A lysine on a loop just past a helix sits at the heart of this site on the ribonuclease P protein component from Chloroflexota. The binder is an antibody Fv. All structures and binding effects described here come from computation, not from experiment.

Target: MHKKHRLRANADIERLRREGRSQAHPLLVILMLPNDREISRFGFAVGRRIGNAARRNQIKRRMREAVRHRLARQEVSSGWDVLLIARRPIAEASYQQVDEAIGLLLRRAKLVNEGLL

Starting design: VH: DVQLQESGPSLVKPSQTLSLTCSVTGDSIRRGHWSWIRKFPGNRLEYMGYVRSGNRTKYNPSLKSRISITRDTSKNQYYLDLNSVTTEDTATYYCANLDRGYWGQGTLVTVSA VL: DIVLTQSPATLSVTPGNSVSLSCRASQSILDLLHWYQQKSHESPRLLIKYATTLQSGIPSRFSGSGSGTDFTLSINSVETEDFGMYFCQQDYLSPETFGGGTKLEIK

Modelled complex:
């Protein structure tokens, strides 16, 4: 995923956790806030209760890939900070299930860019 | 307790611009999708468009050449301008935030010579 | 544009009976279908979001079902305050569209 789409600053993540709107799915939750930028930024959180470090990194990589291919296709609206938070059932999910869940949540949250449809 | 209230003229002449204000109390318009929707005689609802953060807009293509939706976050208001109206633009106009289920009371605008 | 076709256009019912209102989309909209009630001289009121999610403050006699293209609003044991117009609305694709409505009236 391109560096410009990464949400990394602790202050930005904390503001999003404090003030963000949520959309929930059995596999994950998204939190979102508008930002003052021309692009959307994404962060990913996988809690320690979900698995060991290797498993958590795999889950995080899958979530990043689901977002990355949508960004590459210009399917995501501009100007949003988004945090994707894994829920416990994601440990048993396939990549396809994770990908579909993220697609649904982005559409419910109005983060889908319809300019290319 | 969130309230949306439309204000503006109830009568507009053909070829003029219809201009309405939505005043929002109890929530900030800085976030979310703030919409205009109209209801024609005969109960047909038409989504007109929204304004959101960054002053980004999306309009119904049927209105795109005539519609402008803007906002003033310092007043917590957003606006509809519909240019070159005809009698077919006679409708009850609602401001709304559909994500939260908030609607104004509606204001009837009649377009008549 | 996605066309939402509501049927029937008018539904006459005696209070206490149950009814089902149909909304059909011209293409799949997943579950992004929402139901509104509008009584005479009132603003629309959101009843159901995402096809099945009952909104806060809405009586439990209302329920929604369906996904894809075929959706149903059900009212179990209709009460006199339930008479009025019912609209479905999609926000799967822009422009957002509404169905033509179903008028629920006393028999």
């Amino acid at each position: 995923m391109h560096k410009k789409h990464r949400l990394r600053a602790n202050a930005d993540i904390e503001r999003l956790r404090r003030e963000g709107r949520s959309q929930a799915h059995p596999l994950l939750v998204i939190l979102m806030l508008p930002n003052d930028r021309e692009i959307s930024r994404f962060g990913f959180a996988v809690g320690r209760r979900i698995g060991n470090a290797a498993r958590r990194n795999q889950i995080k990589r899958r979530m990043r890939e689901a977002v990355r291919h949508r960004l590459a296709r210009q399917e995501v609206s501009s100007g949003w900070d988004v945090l994707l938070i894994a829920r416990r059932p994601i440990a048993e999910a396939s990549y396809q299930q994770v990908d579909e869940a993220i697609g649904l949540l982005l559409r419910r949250a109005k983060l889908v860019n319809e300019g290319l449809l | 307790d969130v309230q949306l209230q439309e204000s503006g003229p109830s009568l507009v002449k053909p070829s003029q611009t219809l201009s309405l204000t939505c005043s929002v109390t109890g929530d900030s318009i800085r976030r979310g999708h703030w919409s205009w929707i109209r209801k024609f005689p005969g109960n047909r609802l038409e989504y007109m468009g929204y304004v959101r953060s960054g002053n980004r807009t999306k309009y119904n293509p049927s209105l795109k050449s005539r519609i402008s939706i803007t906002r003033d976050t310092s007043k917590n208001q957003y606006y509809l301008d519909l240019n070159s109206v005809t009698t077919e633009d006679t409708a009850t106009y609602y401001c709304a935030n559909l994500d939260r289920g908030y609607w104004g009371q509606g204001t009837l605008v009649t377009v008549s010579a | 544009d996605i066309v939402l076709t509501q049927s029937p256009a008018t539904l006459s019912v005696t209070p206490g009976n149950s009814v089902s209102l149909s909304c059909r989309a011209s293409q799949s909209i997943l579950d992004l279908l929402h139901w509104y009630q509008q009584k005479s001289h009132e603003s629309p009121r959101l009843l159901i979001k995402y096809a099945t999610t009952l909104q806060s403050g809405i009586p439990s006699r209302f329920s929604g079902s369906g996904s894809g293209t075929d959706f149903t609003l059900s009212i179990n044991s209709v009460e006199t305050e339930d008479f009025g117009m019912y609209f479905c609305q999609q926000d799967y694709l822009s422009p957002e569209t509404f169905g033509g409505g179903t008028k629920l009236e006393i028999k």

The prefixes H: and L: mark the antibody's heavy and light chains, and unprefixed residues belong to the target. Numbering runs sequentially along each chain and follows no antibody scheme.

At the start, that lysine, Lys110, lies against H:His33 and forms salt bridges with H:Asp99 and L:Asp91. The heavy chain also covers Leu33, Pro34 and Trp80, while the light chain meets Arg107 and Arg108 on the helix and Glu114 beyond it. Each variant is built on, and compared with, the current lead, meaning the best design so far.

Against the target, H:H33F makes for a much worse predicted binder. In CDR-H1, histidine rests on Lys110, and phenylalanine keeps a flat ring while giving up the polar nitrogens. The variant has no reliable pose, so its contacts cannot tell us why it suffers.

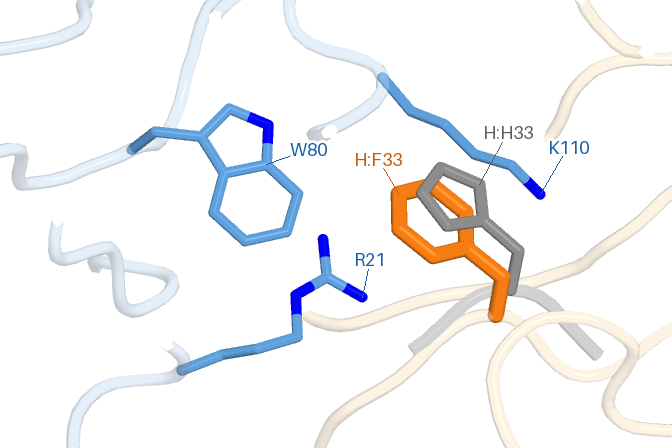
H:H33F near Arg21, Trp80 and Lys110, with the old side chain gray, the new one orange and target residues blue. Throughout, dashed lines are the polar contacts of just the one model drawn; the text follows the consensus of the predictions, so the two can differ.

Swapped into the current lead, H:H33F + L:S94F severely impairs modeled binding. The second mutation replaces a CDR-L3 serine that hydrogen-bonds to Glu114 through both backbone and side chain. Phenylalanine lacks the hydroxyl, but no dependable pose emerges, and since H:H33F is already damaging alone, we cannot blame L:S94F.

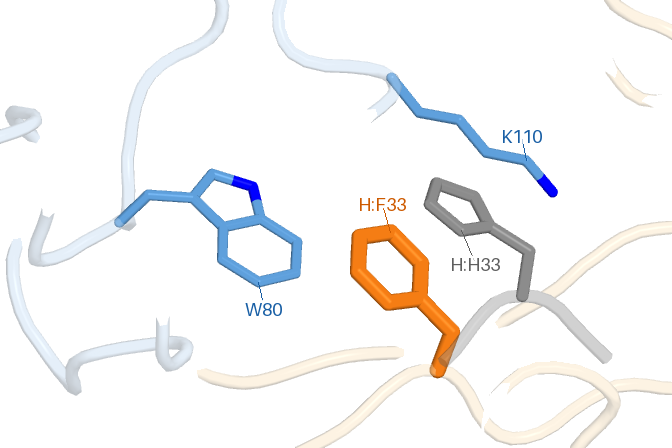
The H:H33F mutation of this pair, beside Trp80 and Lys110.

L:L32R is a large predicted step back from the current lead. This CDR-L1 leucine lies against Arg107. Arginine would bring positive charge toward an already positive helix, so repulsion is a reasonable inference, though there is no trustworthy pose to confirm it.

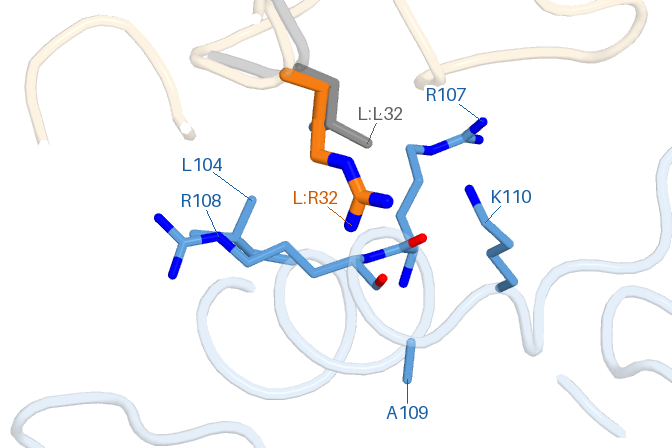
L:L32R laid onto the earlier pose, near Leu104, Arg107, Arg108 and Lys110.

The mutation L:Y50F classifies as affinity-enhancing in the prediction and is carried forward. In CDR-L2, tyrosine hydrogen-bonds to Gln23 and leans on Arg108, whereas phenylalanine packs against both. An interface hydrogen bond must repay the cost of stripping water from its partners, and this one may be worth less than simple ring contact.

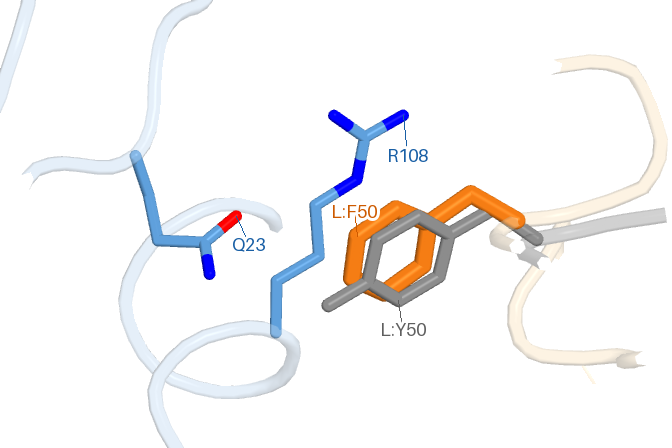
L:Y50F with Gln23 and Arg108.

Modeled next is H:G54R, which appears to weaken binding sharply. This CDR-H2 glycine has no consistent target contact, and the arginine variant cannot be placed with confidence. Perhaps the loop needs glycine's backbone freedom, or has no room for a long, charged side chain.

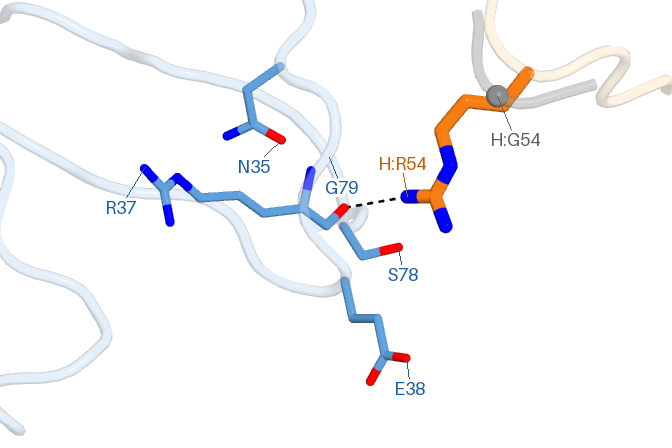
H:G54R near Asn35, Arg37, Glu38, Ser78 and Gly79.

H:H33F + L:L93R makes for a better predicted binder, and both mutations join L:Y50F in the current lead. H:Phe33 touches Trp80 and Lys110, as histidine does in the preceding lead. In CDR-L3, L:Arg93 gives up leucine's contact with Glu114 and sits near the similarly charged Arg107. Elsewhere, the L:Asp91 bridge to Lys110 disappears, as does a potentially repulsive approach of H:Arg100 to Arg21.

These contacts do not readily explain the gain. Notice that H:H33F, harmful in the starting design, now has both L:Y50F and L:L93R for company. Context may matter, and neither new mutation can take the credit alone.

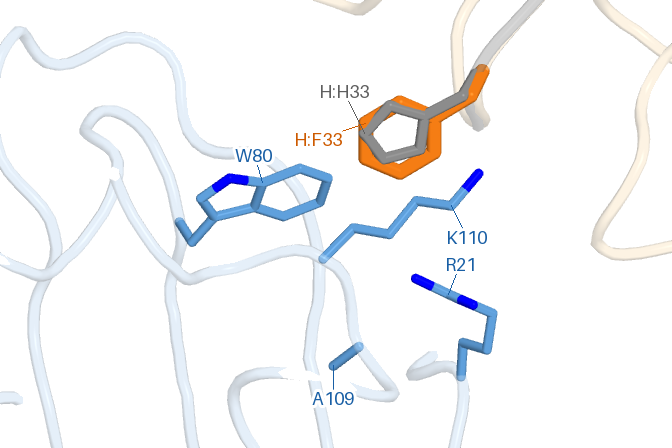
The H:H33F mutation of this pair, among Arg21, Trp80, Ala109 and Lys110.

Introduced into the current lead, H:R52L greatly impairs computed binding. The CDR-H2 arginine hydrogen-bonds to the backbone of Ser78 and lies against Trp80, while leucine makes no lasting contact. A hydrophobic residue might seem a natural partner for tryptophan, but this spot seems to need arginine's reach and hydrogen-bond donors.

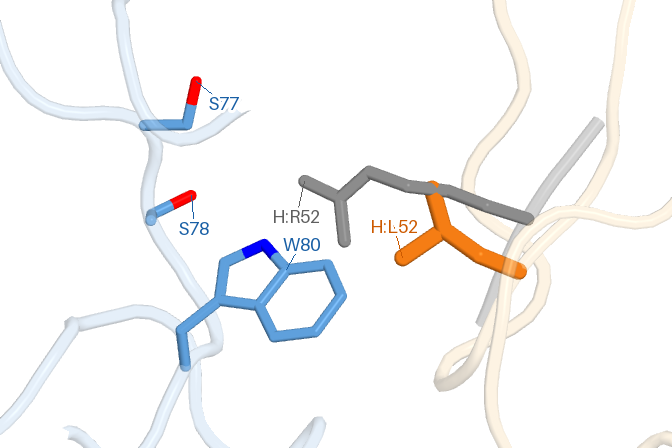
H:R52L with Ser77, Ser78 and Trp80.

L:S94D marks a steep regression in predicted binding. Serine's backbone hydrogen bond to Glu114 gives way to a salt bridge between the aspartate and Arg49, in a shifted pose. H:Phe33 loses Trp80, and H:Asp99 loses a bridge to Arg21 that the current lead has. Glu114 may repel the added acid, and the new salt bridge apparently does not make up for the disruption.

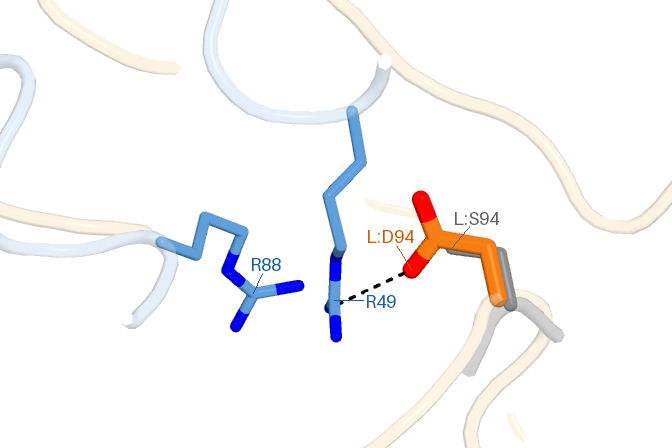
L:S94D near Arg49 and Arg88, with the old binder laid onto the new pose.

The pair L:L32V + L:Y92V is computed to be strongly affinity-reducing. In the current lead, L:Leu32 contacts Arg107 and Arg108, while L:Tyr92 of CDR-L3 rests on Arg107 and hydrogen-bonds to it through its own backbone. Short, branched valines probably cover these long side chains poorly, but the pose is uncertain and the two effects cannot be separated.

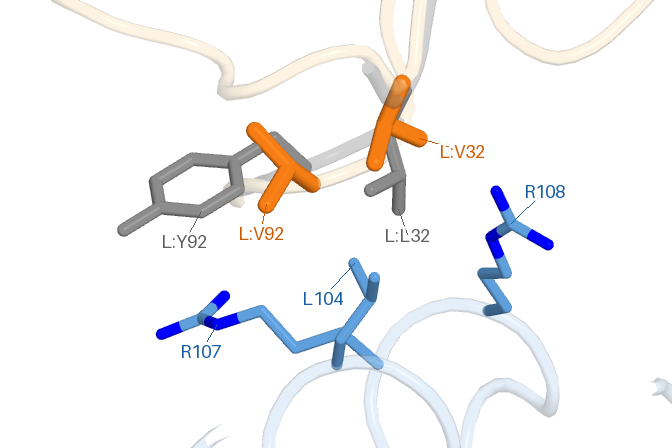
L:L32V + L:Y92V laid onto the earlier pose, beside Leu104, Arg107 and Arg108.

When H:R56Y + L:F50P is modeled, binding appears to fall steeply. H:Arg56 in CDR-H2 hydrogen-bonds to the backbone of Arg37, and L:Phe50 covers Gln23 and Arg108. Tyrosine may not reproduce that bond, and proline removes the aromatic ring while constraining the loop. No convincing pose results, and either mutation could be responsible.

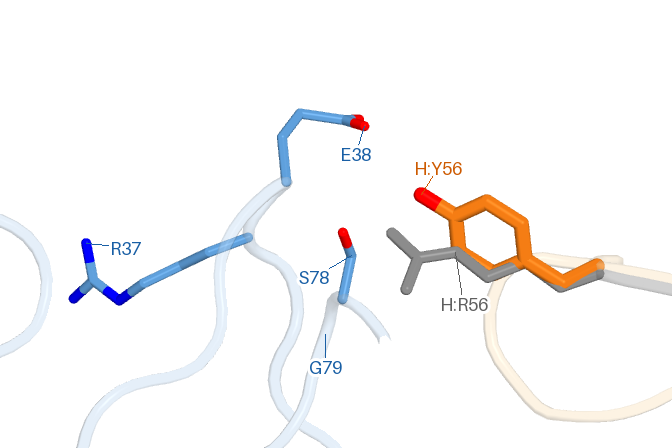
H:R56Y laid onto the earlier pose, near Arg37, Glu38, Ser78 and Gly79.

Against the target, L:S94N yields a better predicted binder and becomes part of the current lead. Asparagine only grazes Glu114, where serine makes a backbone hydrogen bond, so the local contacts do not account for the result. However, L:Asp91 regains its salt bridge to Lys110, which suggests an indirect benefit through the way CDR-L3 settles.

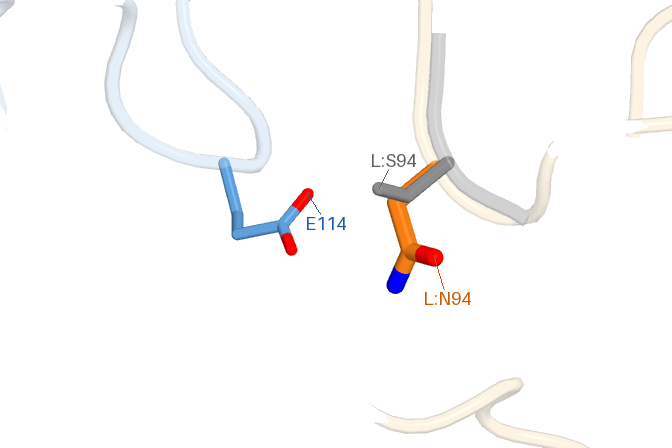
L:S94N beside Glu114.

Placed in the current lead, H:R52F badly weakens modeled binding and leaves no reliable pose. Phenylalanine could in principle stack on Trp80, but its ring cannot donate arginine's hydrogen bond to the Ser78 backbone. Leucine shares that limitation, which strengthens the inference that the polar tip matters.

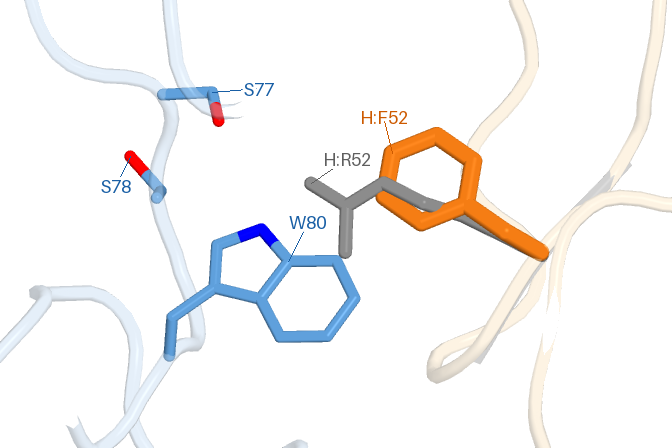
H:R52F laid onto the earlier pose, with Ser77, Ser78 and Trp80.

H:R31Y + L:N94F is a predicted regression from the current lead. In CDR-H1, tyrosine keeps arginine's contacts with Leu33 and Pro34 and removes a positive charge near Arg15, but forfeits the salt bridge to Glu19. L:Phe94 makes a backbone hydrogen bond to Glu114, which asparagine hardly reaches. Meanwhile, the bridges from H:Asp99 to Arg21 and from L:Asp91 to Lys110 vanish, and H:Arg100 again approaches Arg21. Poorer charge pairing may explain the decline, though neither mutation is isolated.

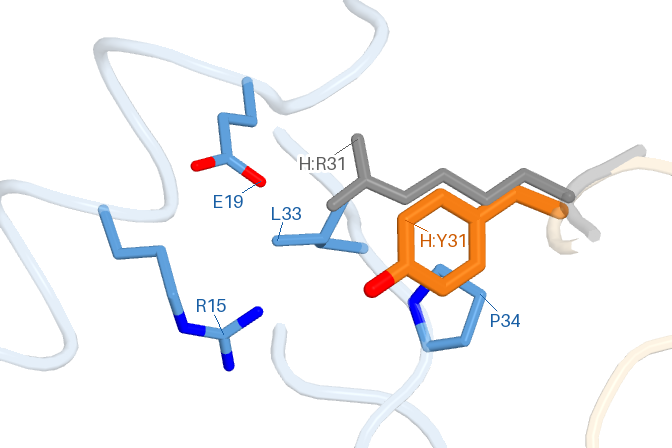
H:R31Y with Arg15, Glu19, Leu33 and Pro34.

The prediction classes H:F33Y as affinity-reducing. Tyrosine retains the packing against Trp80 and Lys110 and adds hydrogen bonds to the backbones of Ala109 and Lys110, but H:Asp99 loses its bridge to Arg21. That loss, or the cost of burying a hydroxyl, may outweigh the new bonds.

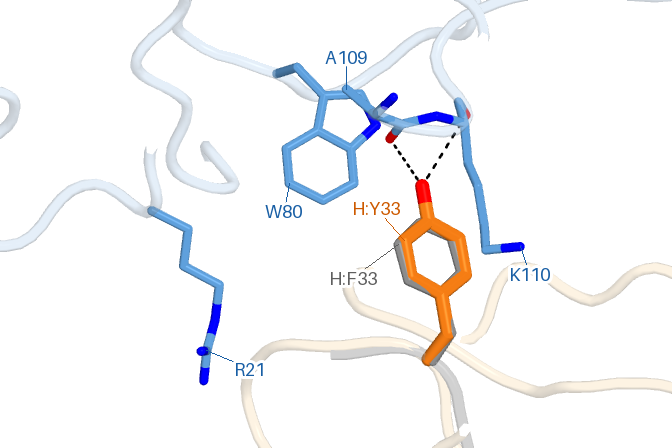
H:F33Y among Arg21, Trp80, Ala109 and Lys110.

Modeled here is H:D99E, which appears to leave binding about the same, so the current lead stays. In CDR-H3, aspartate bridges both Arg21 and Lys110, while the longer glutamate keeps only the bridge and packing with Lys110. Either acid seems to serve, and losing the Arg21 bridge need not be costly in itself.

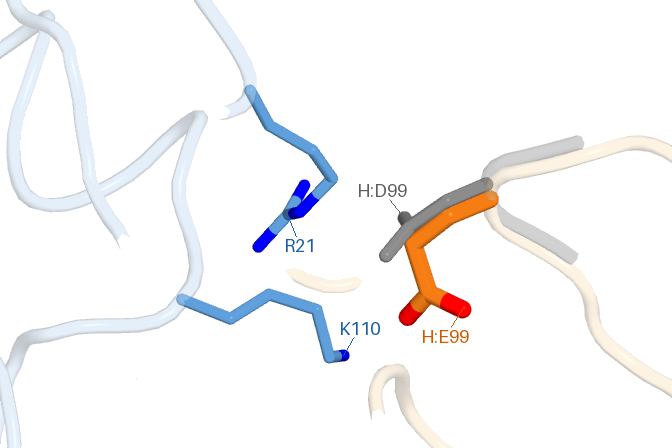
H:D99E with Arg21 and Lys110.

The best design overall carries H:H33F + L:Y50F + L:L93R + L:S94N. It is predicted to bind far better than the starting design, with a confidently modeled interface.

Final design: VH: DVQLQESGPSLVKPSQTLSLTCSVTGDSIRRGFWSWIRKFPGNRLEYMGYVRSGNRTKYNPSLKSRISITRDTSKNQYYLDLNSVTTEDTATYYCANLDRGYWGQGTLVTVSA VL: DIVLTQSPATLSVTPGNSVSLSCRASQSILDLLHWYQQKSHESPRLLIKFATTLQSGIPSRFSGSGSGTDFTLSINSVETEDFGMYFCQQDYRNPETFGGGTKLEIK

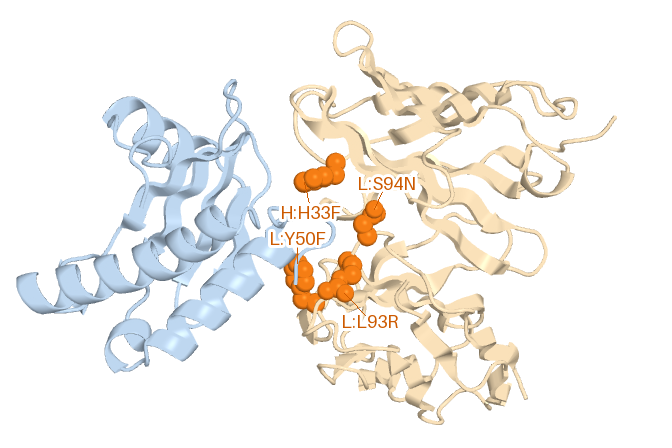
The whole final complex, with the target pale blue, the binder pale orange and side chains that differ from the start as orange spheres.

For this target, the predictions favor acids facing the site's positive residues: H:Asp99 (or glutamate), L:Asp91 and L:Glu96 around Lys110, and L:Asp31 at Arg108. They favor substantial hydrophobic or aromatic side chains against the helix arginines, supplied by L:Leu32, L:Phe50 and L:Tyr92. On the heavy chain, they favor keeping H:Arg52 at Ser78 and Trp80. H:Arg31 at Glu19 and H:Arg56 at the Arg37 backbone also look useful, although each is changed only as part of a pair.

In the final context, phenylalanine is preferred to tyrosine at H:33, and its advantage over histidine is unproven outside the combination with L:Phe50 and L:Arg93. Neutral, polar asparagine does best at L:94. The predictions argue against arginine at L:32 or H:54, aspartate at L:94 and hydrophobic replacements at H:52. They also caution against judging a mutation by one new hydrogen bond or salt bridge without checking what changes across the rest of the interface.